# Fitting a helical minibinder to a Streptomyces methyltransferase

This site poses a problem of mixed chemistry: aromatic and aliphatic patches lie among arginines, threonines and acidic groups, so a binder must cover nonpolar surface while accommodating charges and hydrogen bonds. The target is a type 11 methyltransferase from an unclassified Streptomyces, or possibly one domain of it. The binder is a three-helix protein of 73 residues.

Target sequence: MLDACCGRGHTTARLGAAGCSAVGVDISGQQIAQARSRYGAAPNTAFAVADVTALPGQASGFPVADRPFDRIHCLEAAFHLSPAGRRALLAEAFRVLRPGGRLVLVDFTWRTADPDTIHGLDPRGLLRAAWQIEGFEPLTRYLVHAEAAGFRVSRTVDWTRPVVERSLRLGAVLSRMAASRGGREVLGLRWAGLREFTEQDWQTTIATIDAHQSVGRGVGYSALVLDKPGAEGGRAR

Starting binder: MSDEEFFKKLFERLKGVTSIEEIEEEIEKSREEMAKYAEELFDDDDDNSEFFLFVILGFVLKILFFLLKKRKK

All structures and binding effects here are model predictions, and experiments might show otherwise. Each mutant is made from, and compared with, the best design so far, called the current lead.

## 1. F6M, K8D and E32A

Together, these changes are predicted to strengthen binding. In the binder's first helix, Met6 rests on target Arg166 as Phe6 did, while Asp8 forms a salt bridge with target Arg190 where Lys8 had no stable partner. In the second helix, Ala32 trades the glutamate's packing on target Arg14 for packing on Thr11, and binder Glu33 now pairs with Arg14. The new charge pairs plausibly help, though no single change can take the credit. This mutant becomes the current lead.

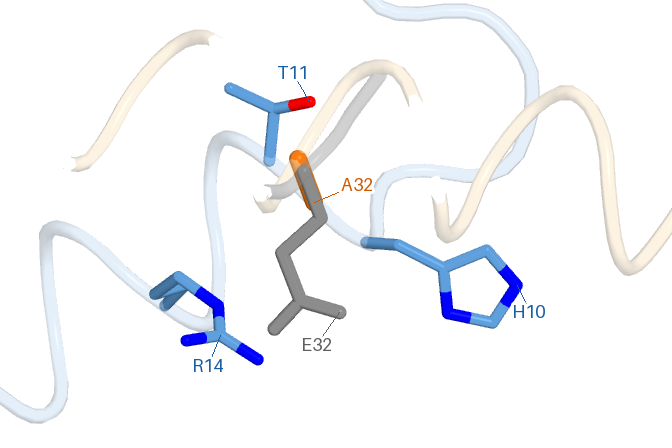
E32A near target His10, Thr11 and Arg14, with the old side chain in gray, the new one in orange and target residues in blue. These views use one predicted model apiece and draw its polar contacts as dashes; a bond that most other predictions lack is treated as absent in the text.

## 2. E24K

This charge reversal in the second helix is predicted to be tolerated, with little effect either way. Binder Glu24 forms a salt bridge with target Arg8, which the lysine hardly reaches. Binder Glu21 picks up that pairing, suggesting that neighboring acids can substitute for one another. The current lead stays.

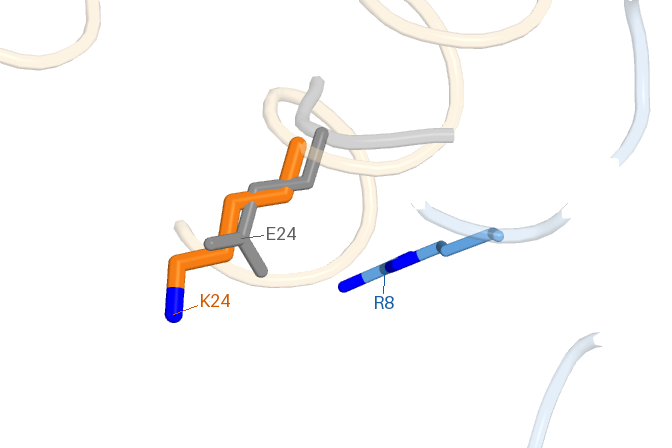
E24K beside target Arg8.

## 3. L67F

L67F is predicted to weaken binding severely. In the binder's third helix, Leu67 lies against target Thr204, Thr205 and Thr208. The phenylalanine keeps Thr204 and Thr205, leaves Thr208, and reaches Phe197 and Asp201, while binder Leu68 loses target Trp191. A rigid ring may fit this surface poorly and disturb its neighbor, even though both side chains are hydrophobic. Leu67 is retained.

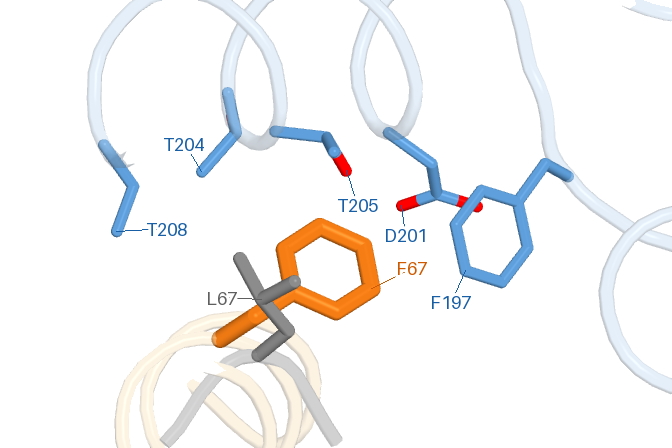
L67F among target Phe197, Asp201, Thr204, Thr205 and Thr208.

## 4. L10F, E21D and V55I

This combination is computed to be unfavorable. Binder Leu10 only grazes target Leu170, and Phe10 finds no steady partner. Asp21 gains a salt bridge to target Arg8, and Ile55, in the third helix, adds target Trp159 to the valine's contacts with Val163 and Tyr221. Binder Asp3, however, loses its salt bridge to target Arg166. These mixed effects do not clearly explain the decline, and the changes are dropped.

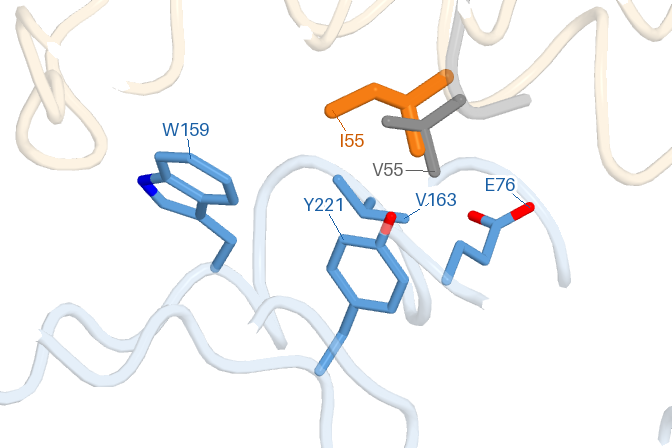
V55I with target Glu76, Trp159, Val163 and Tyr221.

## 5. L14D, E25A and L41V

The three changes are predicted to be highly damaging. In the current lead, binder Leu14 makes a backbone hydrogen bond with target Trp191, Glu25 engages target Arg8, Arg38 and His10, and loop residue Leu41 sits on target Trp159. The mutant cannot be placed on the target with confidence, so its contacts are unknown. Charging a nonpolar position, removing a well-connected acid or shortening the loop side chain could each contribute. None is kept.

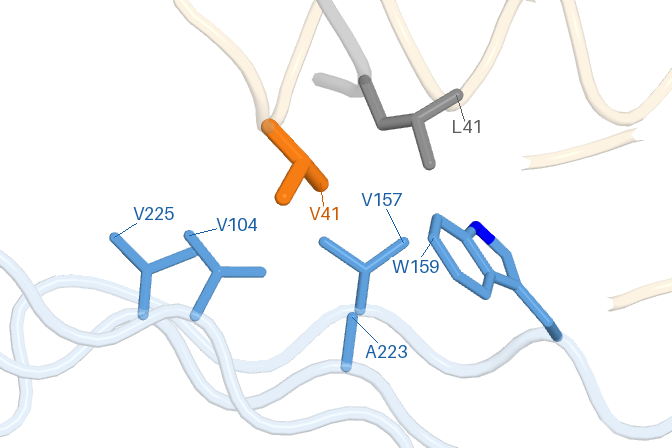
L41V with target Val104, Val157, Trp159, Ala223 and Val225.

## 6. T18D, E39L and L64R

Binding is predicted to weaken with this set. Binder Glu39 makes a salt bridge with target Arg71 and a hydrogen bond with His73. Leucine gives up both, instead packing against target Met1, Leu15, Cys20 and His73 and making a backbone hydrogen bond with Arg71.

At target Trp191, binder Asp18 largely loses the threonine's packing, while Arg64 keeps the leucine's contact. Binder Val17 and Leu68 both let go of this tryptophan. Added charge may unsettle that patch, but the loss of Glu39 could matter too. The current lead stands.

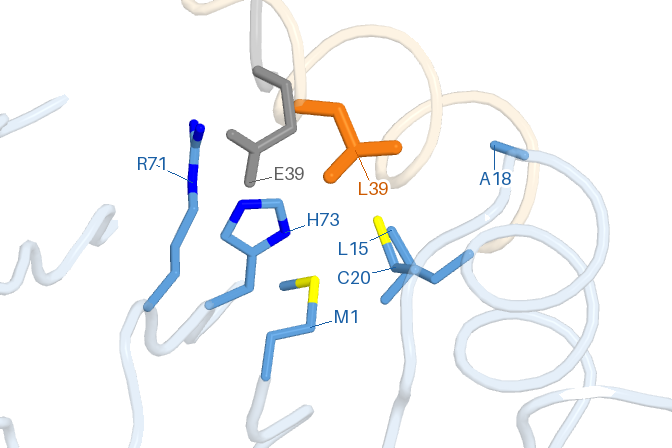
E39L with target Met1, Leu15, Ala18, Cys20, Arg71 and His73.

## 7. F11V, E33K and F52E

This mutant is computed to be strongly unfavorable. Binder Val11 still touches target Arg190, with a smaller side chain. Lys33 replaces a salt bridge to target Arg14 with a close approach of like charges. In the third helix, Phe52 covers target Trp159, Pro162 and Val163, whereas Glu52 keeps only the proline and pairs with Arg166. That salt bridge probably cannot repay the combined repulsion and lost packing. The mutant is set aside.

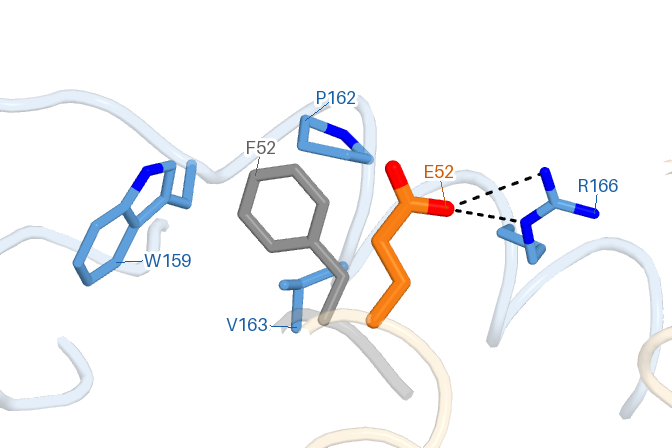
F52E near target Trp159, Pro162, Val163 and Arg166.

## 8. A38L

On its own, A38L is predicted to be advantageous. Binder Ala38, late in the second helix, touches only target Leu75. Leucine extends to His73 and Val104 as well, all on the target's strands. Nearby, binder Met34 gains target Leu75 and binder Leu41 gains target Val157. The likely explanation is that leucine fills a largely nonpolar space that alanine leaves open. This mutant is the new current lead.

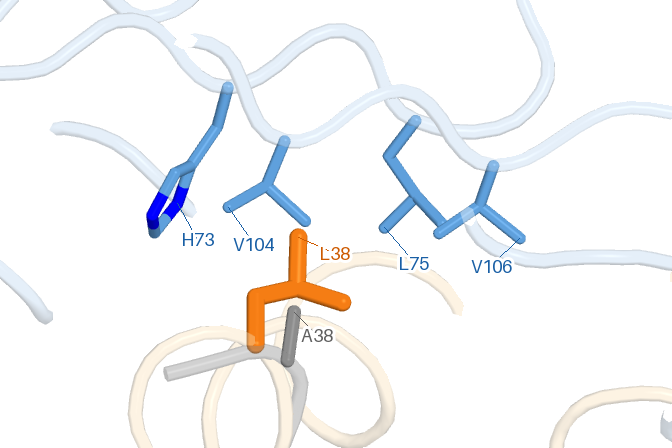
A38L against target His73, Leu75, Val104 and Val106.

## 9. L64F

The prediction for L64F is essentially unchanged binding. Leu64, in the binder's third helix, rests on target Trp191, and phenylalanine adds Gly193, Leu194 and Phe197. There seems to be room for a ring here, but broader contact brings no clear predicted benefit, so the leucine stays.

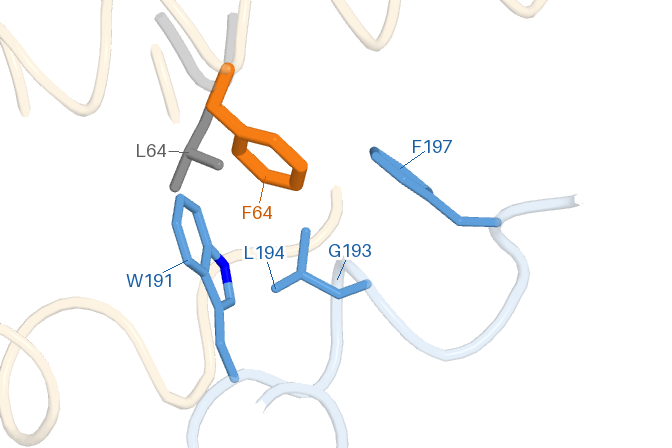
L64F beside target Trp191, Gly193, Leu194 and Phe197.

## 10. E24Q, F42H and L67Q

A large loss of binding is predicted for these changes. Binder Gln24 turns the salt bridge with target Arg8 into a hydrogen bond, and His42 loses the phenylalanine's packing and backbone hydrogen bond with target Trp159. Gln67 keeps target Thr204 but leaves Thr205 for Phe197 and the backbone of Asp201.

Since position 24 accepted lysine earlier, suspicion falls more on the other two. Like phenylalanine, glutamine at 67 reaches toward target Phe197 and Asp201, which is consistent with leucine fitting the threonine surface better than either. Nothing is carried forward.

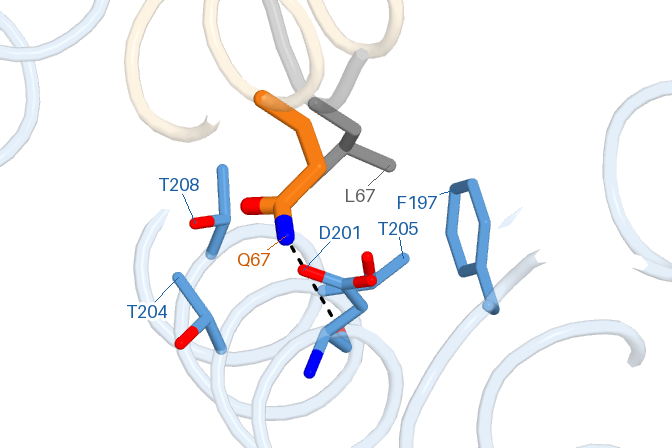
L67Q among target Phe197, Asp201, Thr204, Thr205 and Thr208.

## 11. F42I

This loop change is predicted to be tolerated, without a clear gain. Ile42 preserves the phenylalanine's packing on target Trp159, adds Val104 and Val225, and moves the backbone hydrogen bond from Trp159 to Arg155. Binder Leu38 meanwhile loses target Leu75, so gains and losses may cancel. Position 42 apparently needs no aromatic ring, but the current lead keeps Phe42.

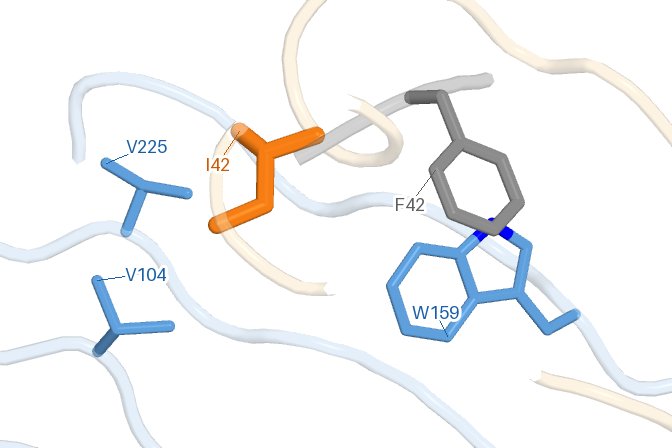
F42I near target Val104, Trp159 and Val225, with the old binder laid onto the new pose.

## 12. L14F, A32S and F66Y

Taken together, these changes are predicted to be damaging. Binder Phe14 packs and makes a backbone hydrogen bond with target Trp191, which Leu14 only brushes in the current lead. Ser32 retains the alanine's contacts with target His10 and Thr11 and adds a backbone hydrogen bond with Arg14. Tyr66 sits on target Ala130 and Thr208 just as Phe66 does. The contacts do not account for the decline, although partly burying new hydroxyl groups could carry a cost. The mutant is not adopted.

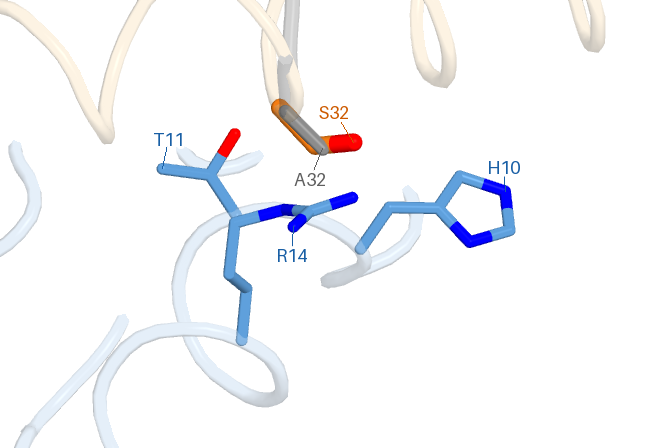
A32S near target His10, Thr11 and Arg14.

## 13. R71L

R71L is computed to be roughly neutral. Near the binder's C-terminus, Arg71 forms a salt bridge with target Asp201 and a hydrogen bond to the backbone of Glu196. Leucine loses both but keeps the packing on target Phe197 and Asp201 and adds Thr204. Exposed polar interactions compete with water, which may explain why these are replaceable. The current lead is unchanged.

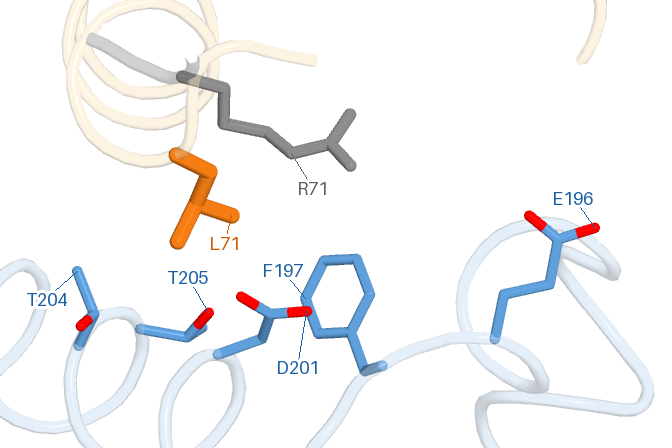
R71L with target Glu196, Phe197, Asp201, Thr204 and Thr205.

## 14. K70A

Binding is predicted to stay about the same with K70A. Lys70, at the end of the binder's third helix, leans on target Thr204, and alanine makes no lasting contact. This peripheral packing seems to contribute little, and the lysine remains.

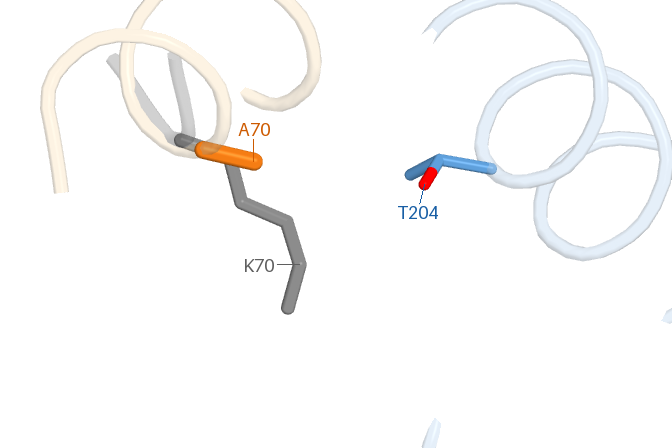
K70A beside target Thr204.

## 15. L38A, F51W and F52K

This set is predicted to weaken binding sharply. Binder Ala38 keeps target His73 but loses Leu75 and Val104, undoing the earlier favorable change. In the third helix, Trp51 adds target Tyr221 to the phenylalanine's contact with Trp159. Lys52 touches the same target residues as Phe52, namely Trp159, Pro162 and Val163, but brings a charge to this nonpolar patch. As with glutamate at 52, a chemical mismatch is plausible, though neither substitution is tested alone. The current lead holds.

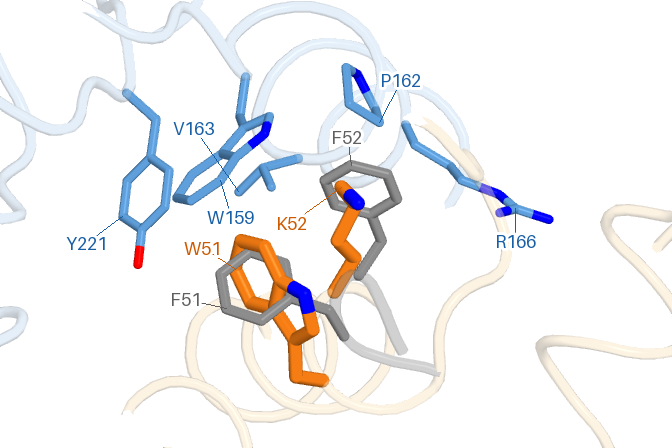
F52K and F51W with target Trp159, Pro162, Val163, Arg166 and Tyr221.

## What this target wants from a binder

The best design overall is mutant 8, which carries F6M, K8D, E32A and A38L and is predicted to bind more strongly than the starting binder.

Final binder: MSDEEMFDKLFERLKGVTSIEEIEEEIEKSRAEMAKYLEELFDDDDDNSEFFLFVILGFVLKILFFLLKKRKK

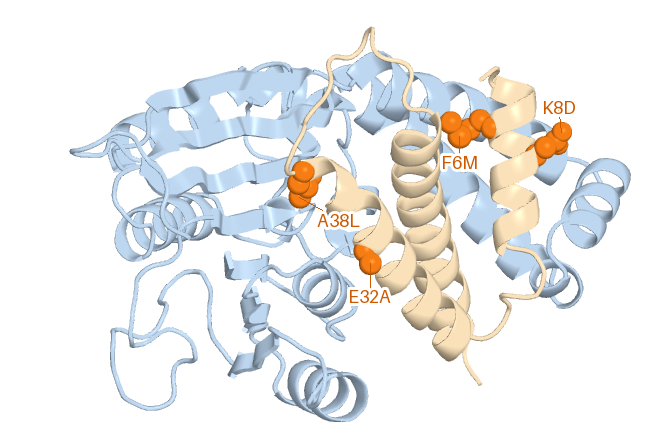
The whole final complex, with the target in pale blue, the binder in pale orange and side chains that differ from the start as orange spheres.

The predictions favor well-fitted nonpolar side chains at the main packing sites. The clearest cases are binder Leu38, against target His73, Leu75 and Val104, and binder Leu67, against target Thr204 and Thr205. Less directly, they support keeping binder Phe52 on target Trp159, Pro162 and Val163. Binder position 42 accepts phenylalanine or isoleucine beside target Trp159, and position 64 accepts leucine or phenylalanine beside target Trp191.

Around these sites, the favored design places acids opposite arginines: binder Asp8 at target Arg190, Glu25 at Arg8 and Arg38, Glu33 at Arg14, and Glu39 at Arg71. Their individual contributions remain unresolved. Binder positions 24, 70 and 71 appear forgiving.

The predictions argue against shrinking binder position 38 or putting phenylalanine at 67. With less certainty, they discourage polar side chains at 42 and 67, charges at 52 or around target Trp191, and lysine at 33 facing target Arg14. Additional contacts alone do not ensure better predicted binding; shape and chemistry must also suit the patch.